Mutating a helical minibinder against a DUF559 protein

The target is a DUF559 domain-containing protein from Alphaproteobacteria, possibly one domain of it: MSRSDRAAARNVAVLRARALRRTPSLPEGLLWQVLRTRPGDLKFRFQHPFERCTVDFYCPAARMVVEVDGDSHTMGSNPQRDAARDRWLATKGLHVLRFDAADVLRDVESVLRAILLAARR

The starting binder has 64 residues: SDYERLEKRYQKKWERFRKKLAALADDDDDDDEAIDEIMSPLVKDFKEFQKEFRRLEREERRRQ

Structure prediction before any mutation:
């Protein structure tokens, strides 16, 4: 492949990755900045893809998914859709923790403590 | 609202780095240092955002 073709292919891959992943929100970025330090010796993956969805955070060692819901000031969550997604993830052997974006924005360290406590189970 | 303007301001700062994060998504095991390099400049901004967010919450409560 020529250099021009490789650059075009890379650009398409970036666009496809963006289309398959949500652009990270600010609360997700804030939570990631603490999870990236391998707290409690746990490695977290950011925006990890599974077969039918991409989750905000995934810890393989704890078989745990962490999700940040909503904008800090919106009422956009749909509990029935979230429950169906959580059940699907549970069929894959994954435990799902869900936090409101406002809680992450307010006190990310408290959210981290809850995550680490749940991961010890 | 003041919350929306605050979020937009810090979301713009976050957006400057998001492209680098998306490029790393499929190679997690080898890129811990690269992820740290992308994220370390934002730590101060995130701490400042949390302080400002808490201030706006206190002001909202005081007006009620």
């Amino acid at each position: 492949m020529s250099r021009s073709d490789r650059a075009a292919a890379r650009n398409v891959a970036v666009l496809r990755a963006r289309a398959l992943r949500r652009t990270p929100s600010l609360p997700e970025g804030l939570l990631w900045q603490v999870l990236r330090t391998r707290p409690g010796d746990l490695k977290f993956r950011f925006q990890h893809p599974f077969e039918r969805c991409t989750v905000d955070f995934y810890c393989p060692a704890a078989r745990m998914v962490v999700e940040v819901d909503g904008d800090s000031h919106t009422m956009g969550s749909n509990p029935q859709r979230d429950a169906a997604r959580d059940r699907w993830l549970a069929t894959k052997g994954l435990h799902v923790l869900r936090f409101d974006a406002a809680d992450v924005l307010r006190d990310v360290e408290s959210v981290l403590r809850a995550i680490l406590l749940a991961a010890r189970r | 609202s003041d919350y929306e303007r605050l979020e937009k301001r810090y979301q713009k700062k976050w957006e400057r780095f998001r492209k680098k994060l998306a490029a790393l998504a499929d190679d997690d095991d080898d890129d811990d240092e690269a992820i740290d390099e992308i994220m370390s400049p934002l730590v101060k901004d995130f701490k400042e955002f949390q302080k400002e967010f808490r201030r706006l919450e206190r002001e909202e409560r005081r007006r009620q």

The site is mostly helical. The target offers nonpolar side chains at L26, L30, W32 and L105, along with basic ones such as R16, R36, K43, R45 and R106. The binder meets it with two helices joined by an acidic loop.

All structures here, and all gains, losses and ties in binding, are computed estimates rather than measurements. Each round mutates the working design, the best so far, and is compared with it.

1. Given Y3L/Y10N, the model expects diminished binding. In the binder's first helix, Y3 has no steady contact, while Y10 rests on target L26. The variant cannot be placed reliably. Polar asparagine may be a poor partner for leucine, but the two mutations cannot be separated.

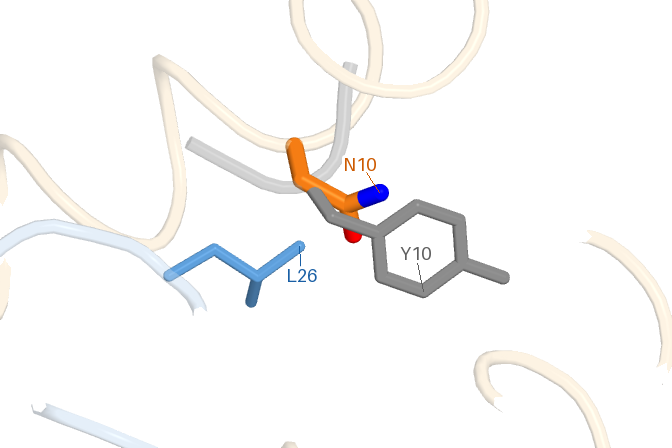
Y10N beside target L26, with the old side chain gray, the new one orange and target residues blue. Dashes in these pictures mark polar contacts in a single prediction; the text goes by what most predictions agree on, which may be fewer bonds.

2. Judged against the working design, R5K has a predicted hold that is neither firmer nor looser. This first-helix position keeps its positive charge and makes no lasting contact with either side chain. Binder W14 gains a hydrogen bond to the backbone of target S25, without evident benefit, and R5 stays.

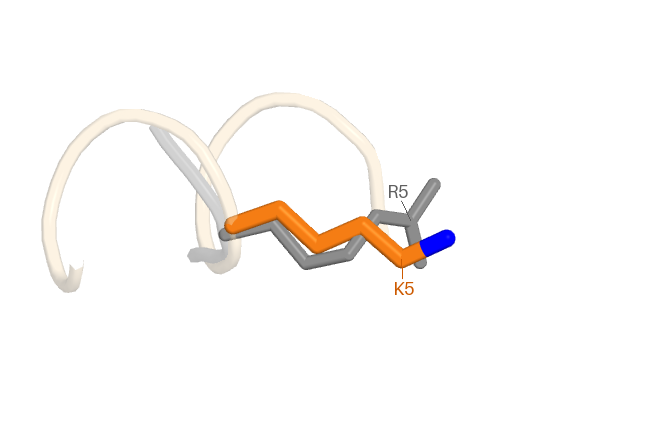
R5K, with no target residue near enough to draw.

3. With F46K, predicted binding goes down. Binder F46, in the second helix, lies against target L26, G29, L30 and Q33. Glycine has no side chain, which lets a flat ring sit close to the target helix. Lysine leaves the pose uncertain, plausibly because it brings charge into a largely nonpolar patch.

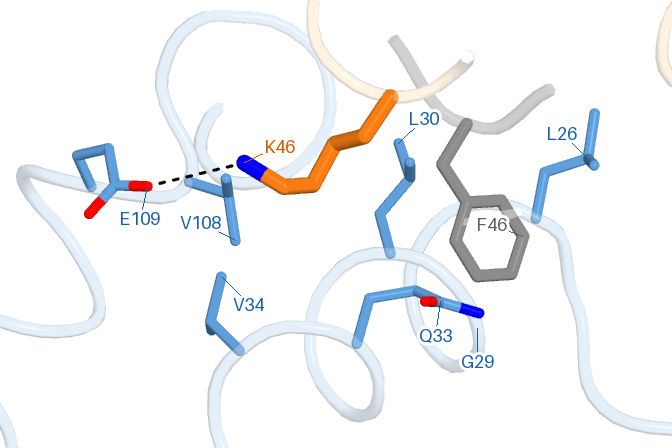
F46K among target L26, G29, L30 and Q33.

4. R18E is predicted to bind more loosely than the working design. Binder R18, in the first helix, leans on target T23, and the glutamate variant has no dependable pose. Shortening the side chain or reversing its charge could be responsible. Evidently a basic target does not welcome acid everywhere.

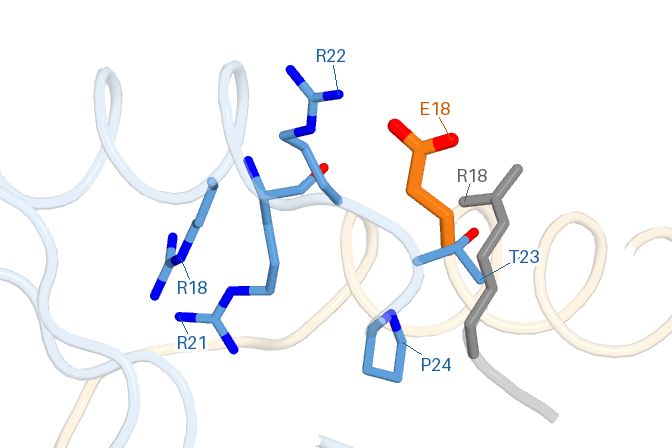
Binder R18E near target R21, R22, T23 and P24.

5. Given F53M, the expected binding is weaker. Binder F53, in the second helix, covers target L105 and R106, and with methionine the model cannot settle on a placement. Both side chains are hydrophobic, so the ring's broad, rigid face may be what counts.

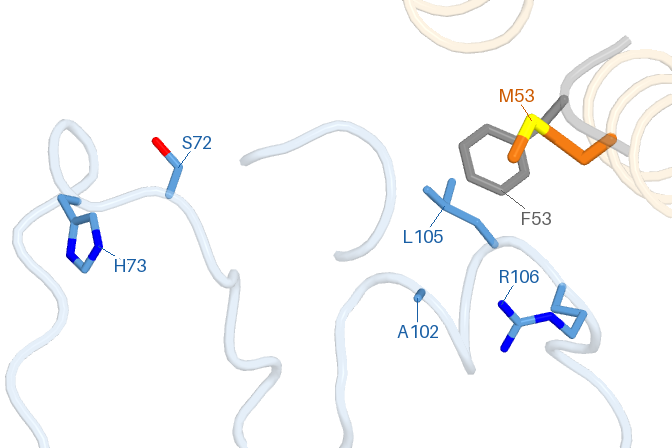
F53M near target A102, L105 and R106.

6. Q11A/P41V has a looser predicted hold than the working design. Binder Q11, in the first helix, grazes target P24 and L26, while P41 in the second makes no steady contact. The variant's pose is uncertain. These sparse contacts do not explain the loss or assign it to either mutation.

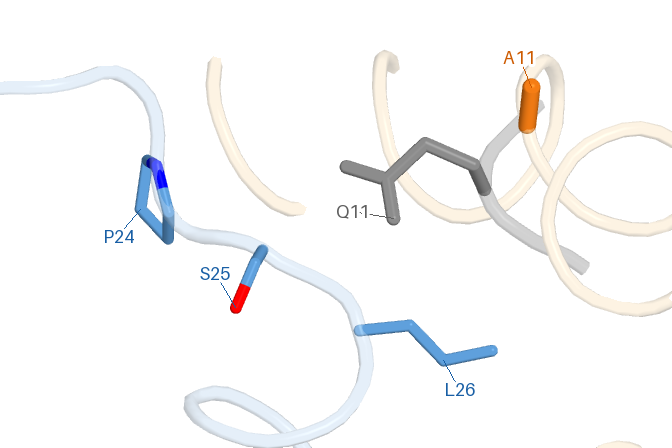
Q11A near target P24, S25 and L26.

7. For E7Q/F46N, the predicted direction is downward. Binder E7, in the first helix, only brushes target L26, S72 and H73, whereas F46 fills the patch around target G29. No reliable pose emerges. Losing the ring is the likelier cause, given round 3, though E7Q may contribute.

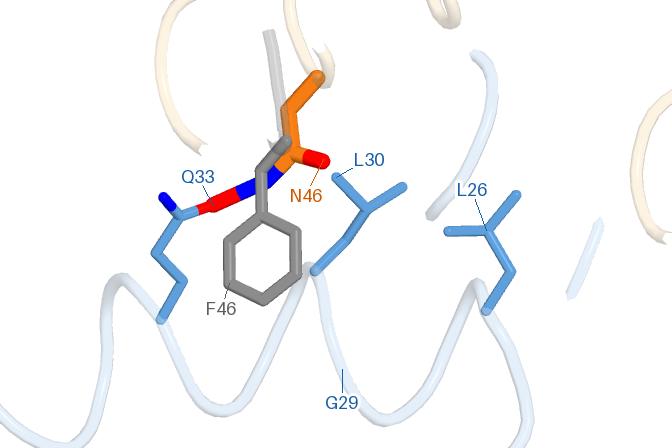
F46N facing target L26, G29, L30 and Q33.

8. Y10V is predicted to bind more tightly and becomes the working design. Valine keeps tyrosine's contact with target L26, and the pose shifts. Binder W14 and R18 stop packing against target P24 and T23, respectively, and binder Q50 loses its hydrogen bond to the backbone of target V104. A compact nonpolar group may let the helices seat better, an option that would also fit asparagine's showing in round 1.

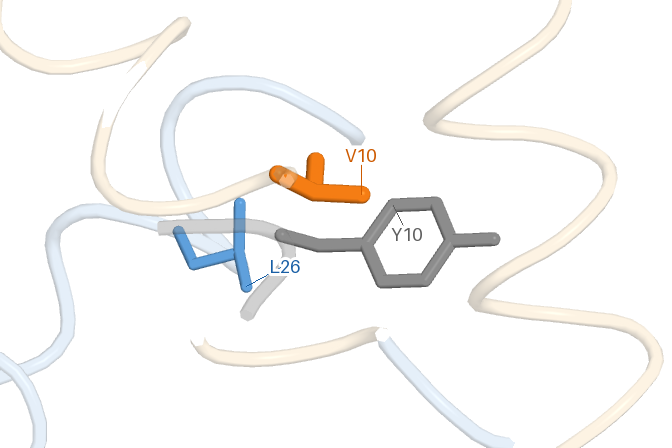
Y10V beside target L26.

9. Given K20R/A25D, the model expects improved binding, and both mutations are carried forward. Binder position 20, in the first helix, has no steady contact before or after. In the loop, A25 skims target F46 and Q47, while D25 holds no lasting contact. Elsewhere, binder Q11 gains a hydrogen bond to the backbone of target P24, and binder D29 replaces D28 in a salt bridge with target R45. Any benefit seems indirect, and neither mutation can claim it alone.

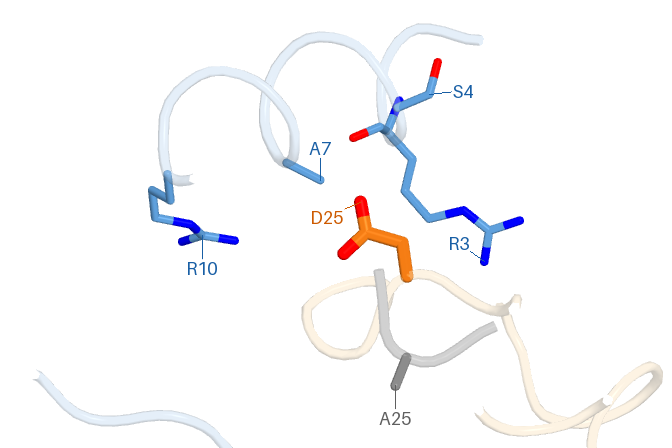
A25D with target R3, S4, A7 and R10.

10. Against the working design, the predicted hold of E57H is far looser. Binder E57, late in the second helix, forms a salt bridge with target R106. Histidine offers no negative charge, and the pose becomes unreliable, suggesting that this pairing anchors the helix end.

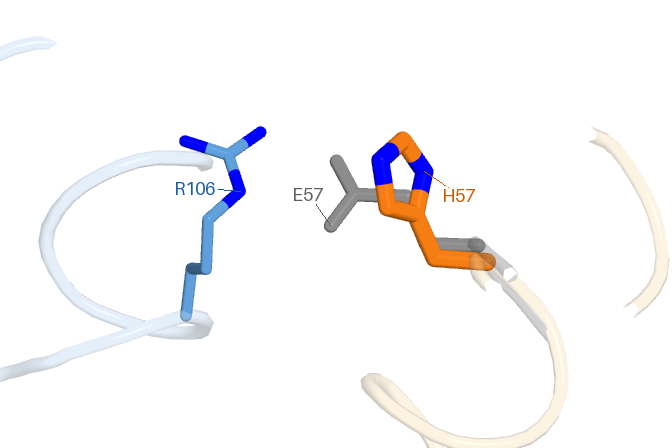
E57H opposite target R106.

11. With F46H, predicted binding falls steeply. Binder F46 now sits on target G29, L30 and Q33, and the histidine variant cannot be placed with assurance. Histidine is aromatic but smaller and more polar. Taken with lysine and asparagine, it suggests that this patch needs a hydrophobic surface.

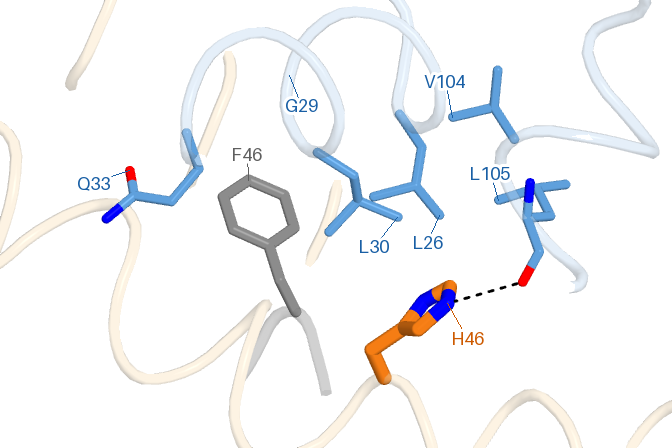
F46H near target L26, G29, L30 and Q33.

12. Q50F is expected to bind much more loosely. Binder Q50, in the second helix, contacts target L30 and L105 and hydrogen-bonds to the L105 backbone. Phenylalanine yields no trustworthy pose. Although the neighbors are leucines, the ring cannot make that bond and may be too bulky.

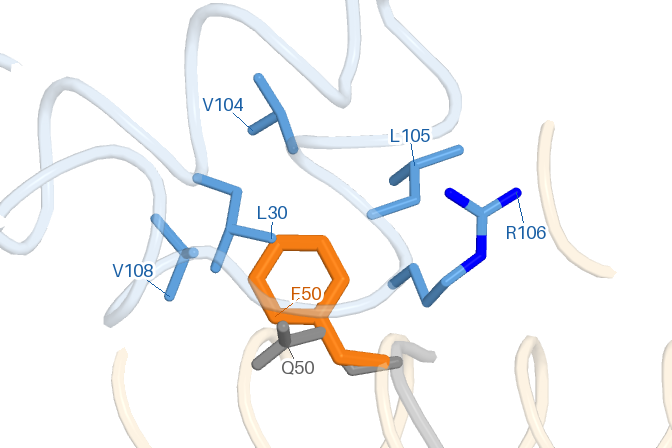
Q50F among target L30, V104, L105, R106 and V108.

13. Given V43I, the model expects greatly diminished binding. Binder V43, in the second helix, lightly touches target Q33 and R36, while isoleucine grazes only Q33. Binder D29 gains a salt bridge to target K43, and binder Q11 loses its bond to target P24. Crowding is possible, but these contacts hardly explain so large a drop.

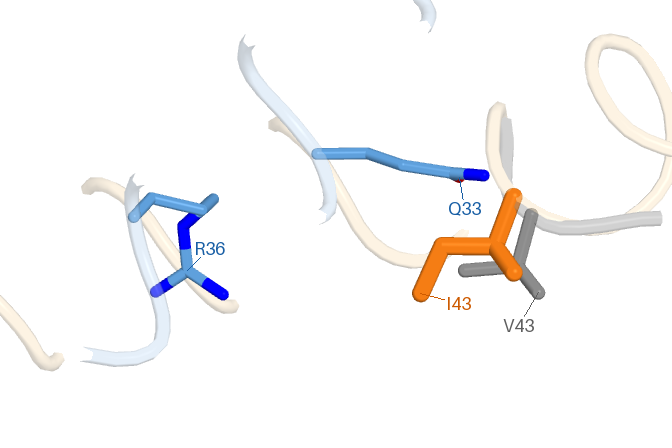
V43I beside target Q33 and R36.

14. M39N has a far looser predicted hold than the working design. Binder M39, in the second helix, stretches across target W32, Q33 and R36. Asparagine hydrogen-bonds to Q33 instead, and the pose shifts. Binder I35 leaves target W32, and the links from binder Q11 to target P24 and binder D29 to target R45 disappear. The new bond apparently cannot replace methionine's broad packing.

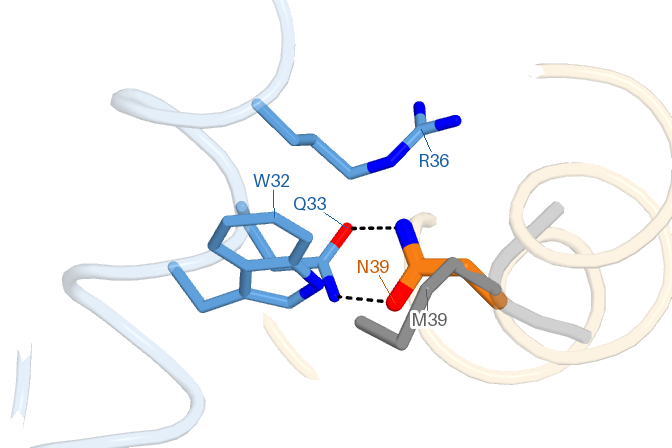
M39N facing target W32, Q33 and R36.

15. For I35A, predicted binding moves sharply downward. Binder I35, early in the second helix, nestles against target W32 and R36, while alanine keeps no steady contact. The pose shifts, again breaking the binder's Q11 and D29 links. Nonpolar bulk here probably helps position the whole binder.

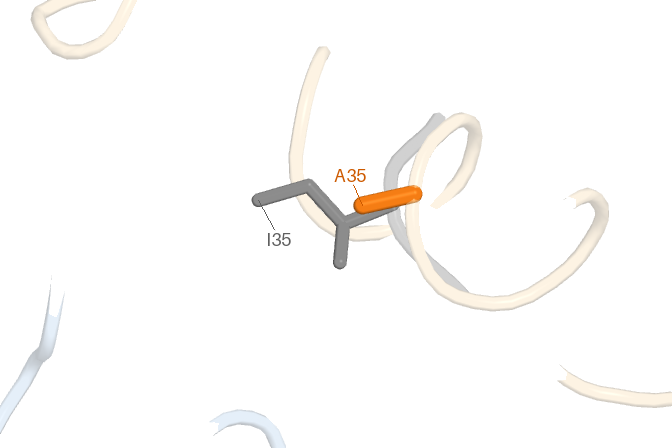
I35A, with no target residue within drawing range.

16. A22V is predicted to bind more tightly and joins the working design. Late in the binder's first helix, alanine brushes target R18 and R21, whereas valine lightly meets target F46 and Q47. Binder R18 now packs against and hydrogen-bonds to target Q47, while binder F53 loses contact with target A102. The larger side chain may help settle this helix end against the target's loop.

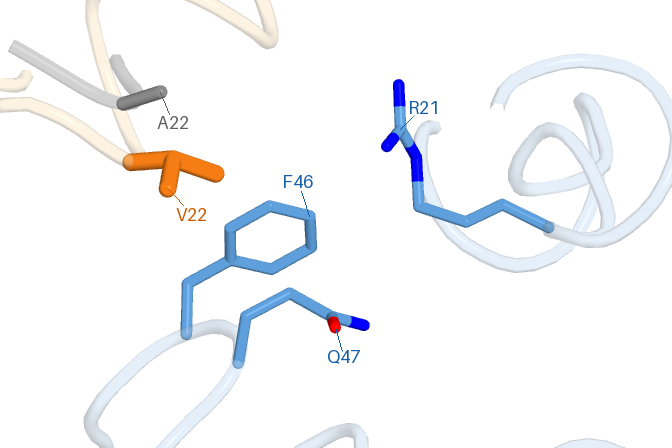
A22V near target R21, F46 and Q47.

17. Given F17Q/F53Y, the model expects improved binding, and both are kept. Binder position 17, in the first helix, has no steady contact either way. Y53 retains the packing on target L105 and trades R106 for target R16, adding a hydrogen bond to it. Binder W14 and R63 gain contacts with target E28 and A9, respectively, while binder D32 stops packing on target R38. Tyrosine keeps the ring that methionine lacked and adds a hydroxyl, an attractive explanation, although F17Q may share the credit.

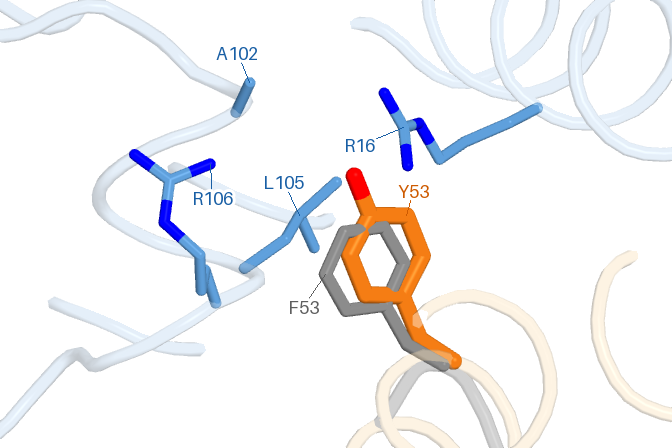
F53Y among target R16, A102, L105 and R106.

The best design carries Y10V/F17Q/K20R/A22V/A25D/F53Y, has a confidently modelled interface and is predicted to bind far better than the start: SDYERLEKRVQKKWERQRKRLVALDDDDDDDDEAIDEIMSPLVKDFKEFQKEYRRLEREERRRQ

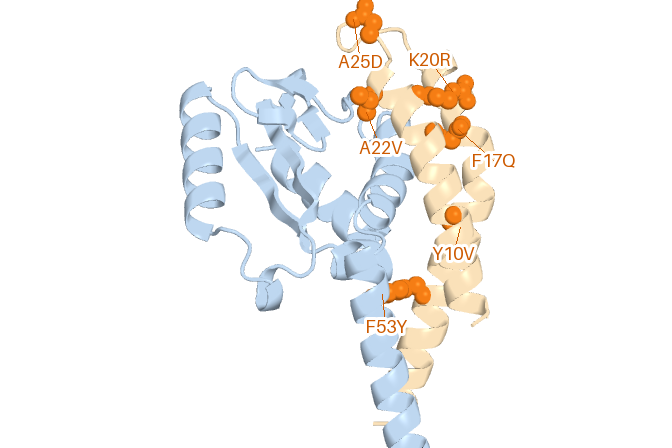
The final complex, with the target pale blue, the binder pale orange and the mutated side chains as orange spheres.

The predictions favor a binder whose second helix supplies a hydrophobic core: phenylalanine at 46 over target G29 and L30, and substantial nonpolar side chains at 35 and 39 against target W32 and R36. Further along, they favor glutamine at 50 near target L30, an aromatic ring at 53 on target L105, and glutamate at 57 for target R106. In the final model, binder Y53 and E57 both reach target R16.

On the first helix, they favor valine at 10 against target L26, valine at 22 near target F46 and Q47, and arginine at 18, which ends up paired with target E28. Binder W14 also packs broadly around target S25 to G29, and aspartates in and after the loop pair with target R38, K43 and R45, though none of these binder residues is tested by mutation.

The changes to avoid, on these predictions, are polar replacements at binder 39 or 46, shrinking 35, enlarging 43 or 50, removing the ring at 53, reversing the charge at 18 and losing the acid at 57.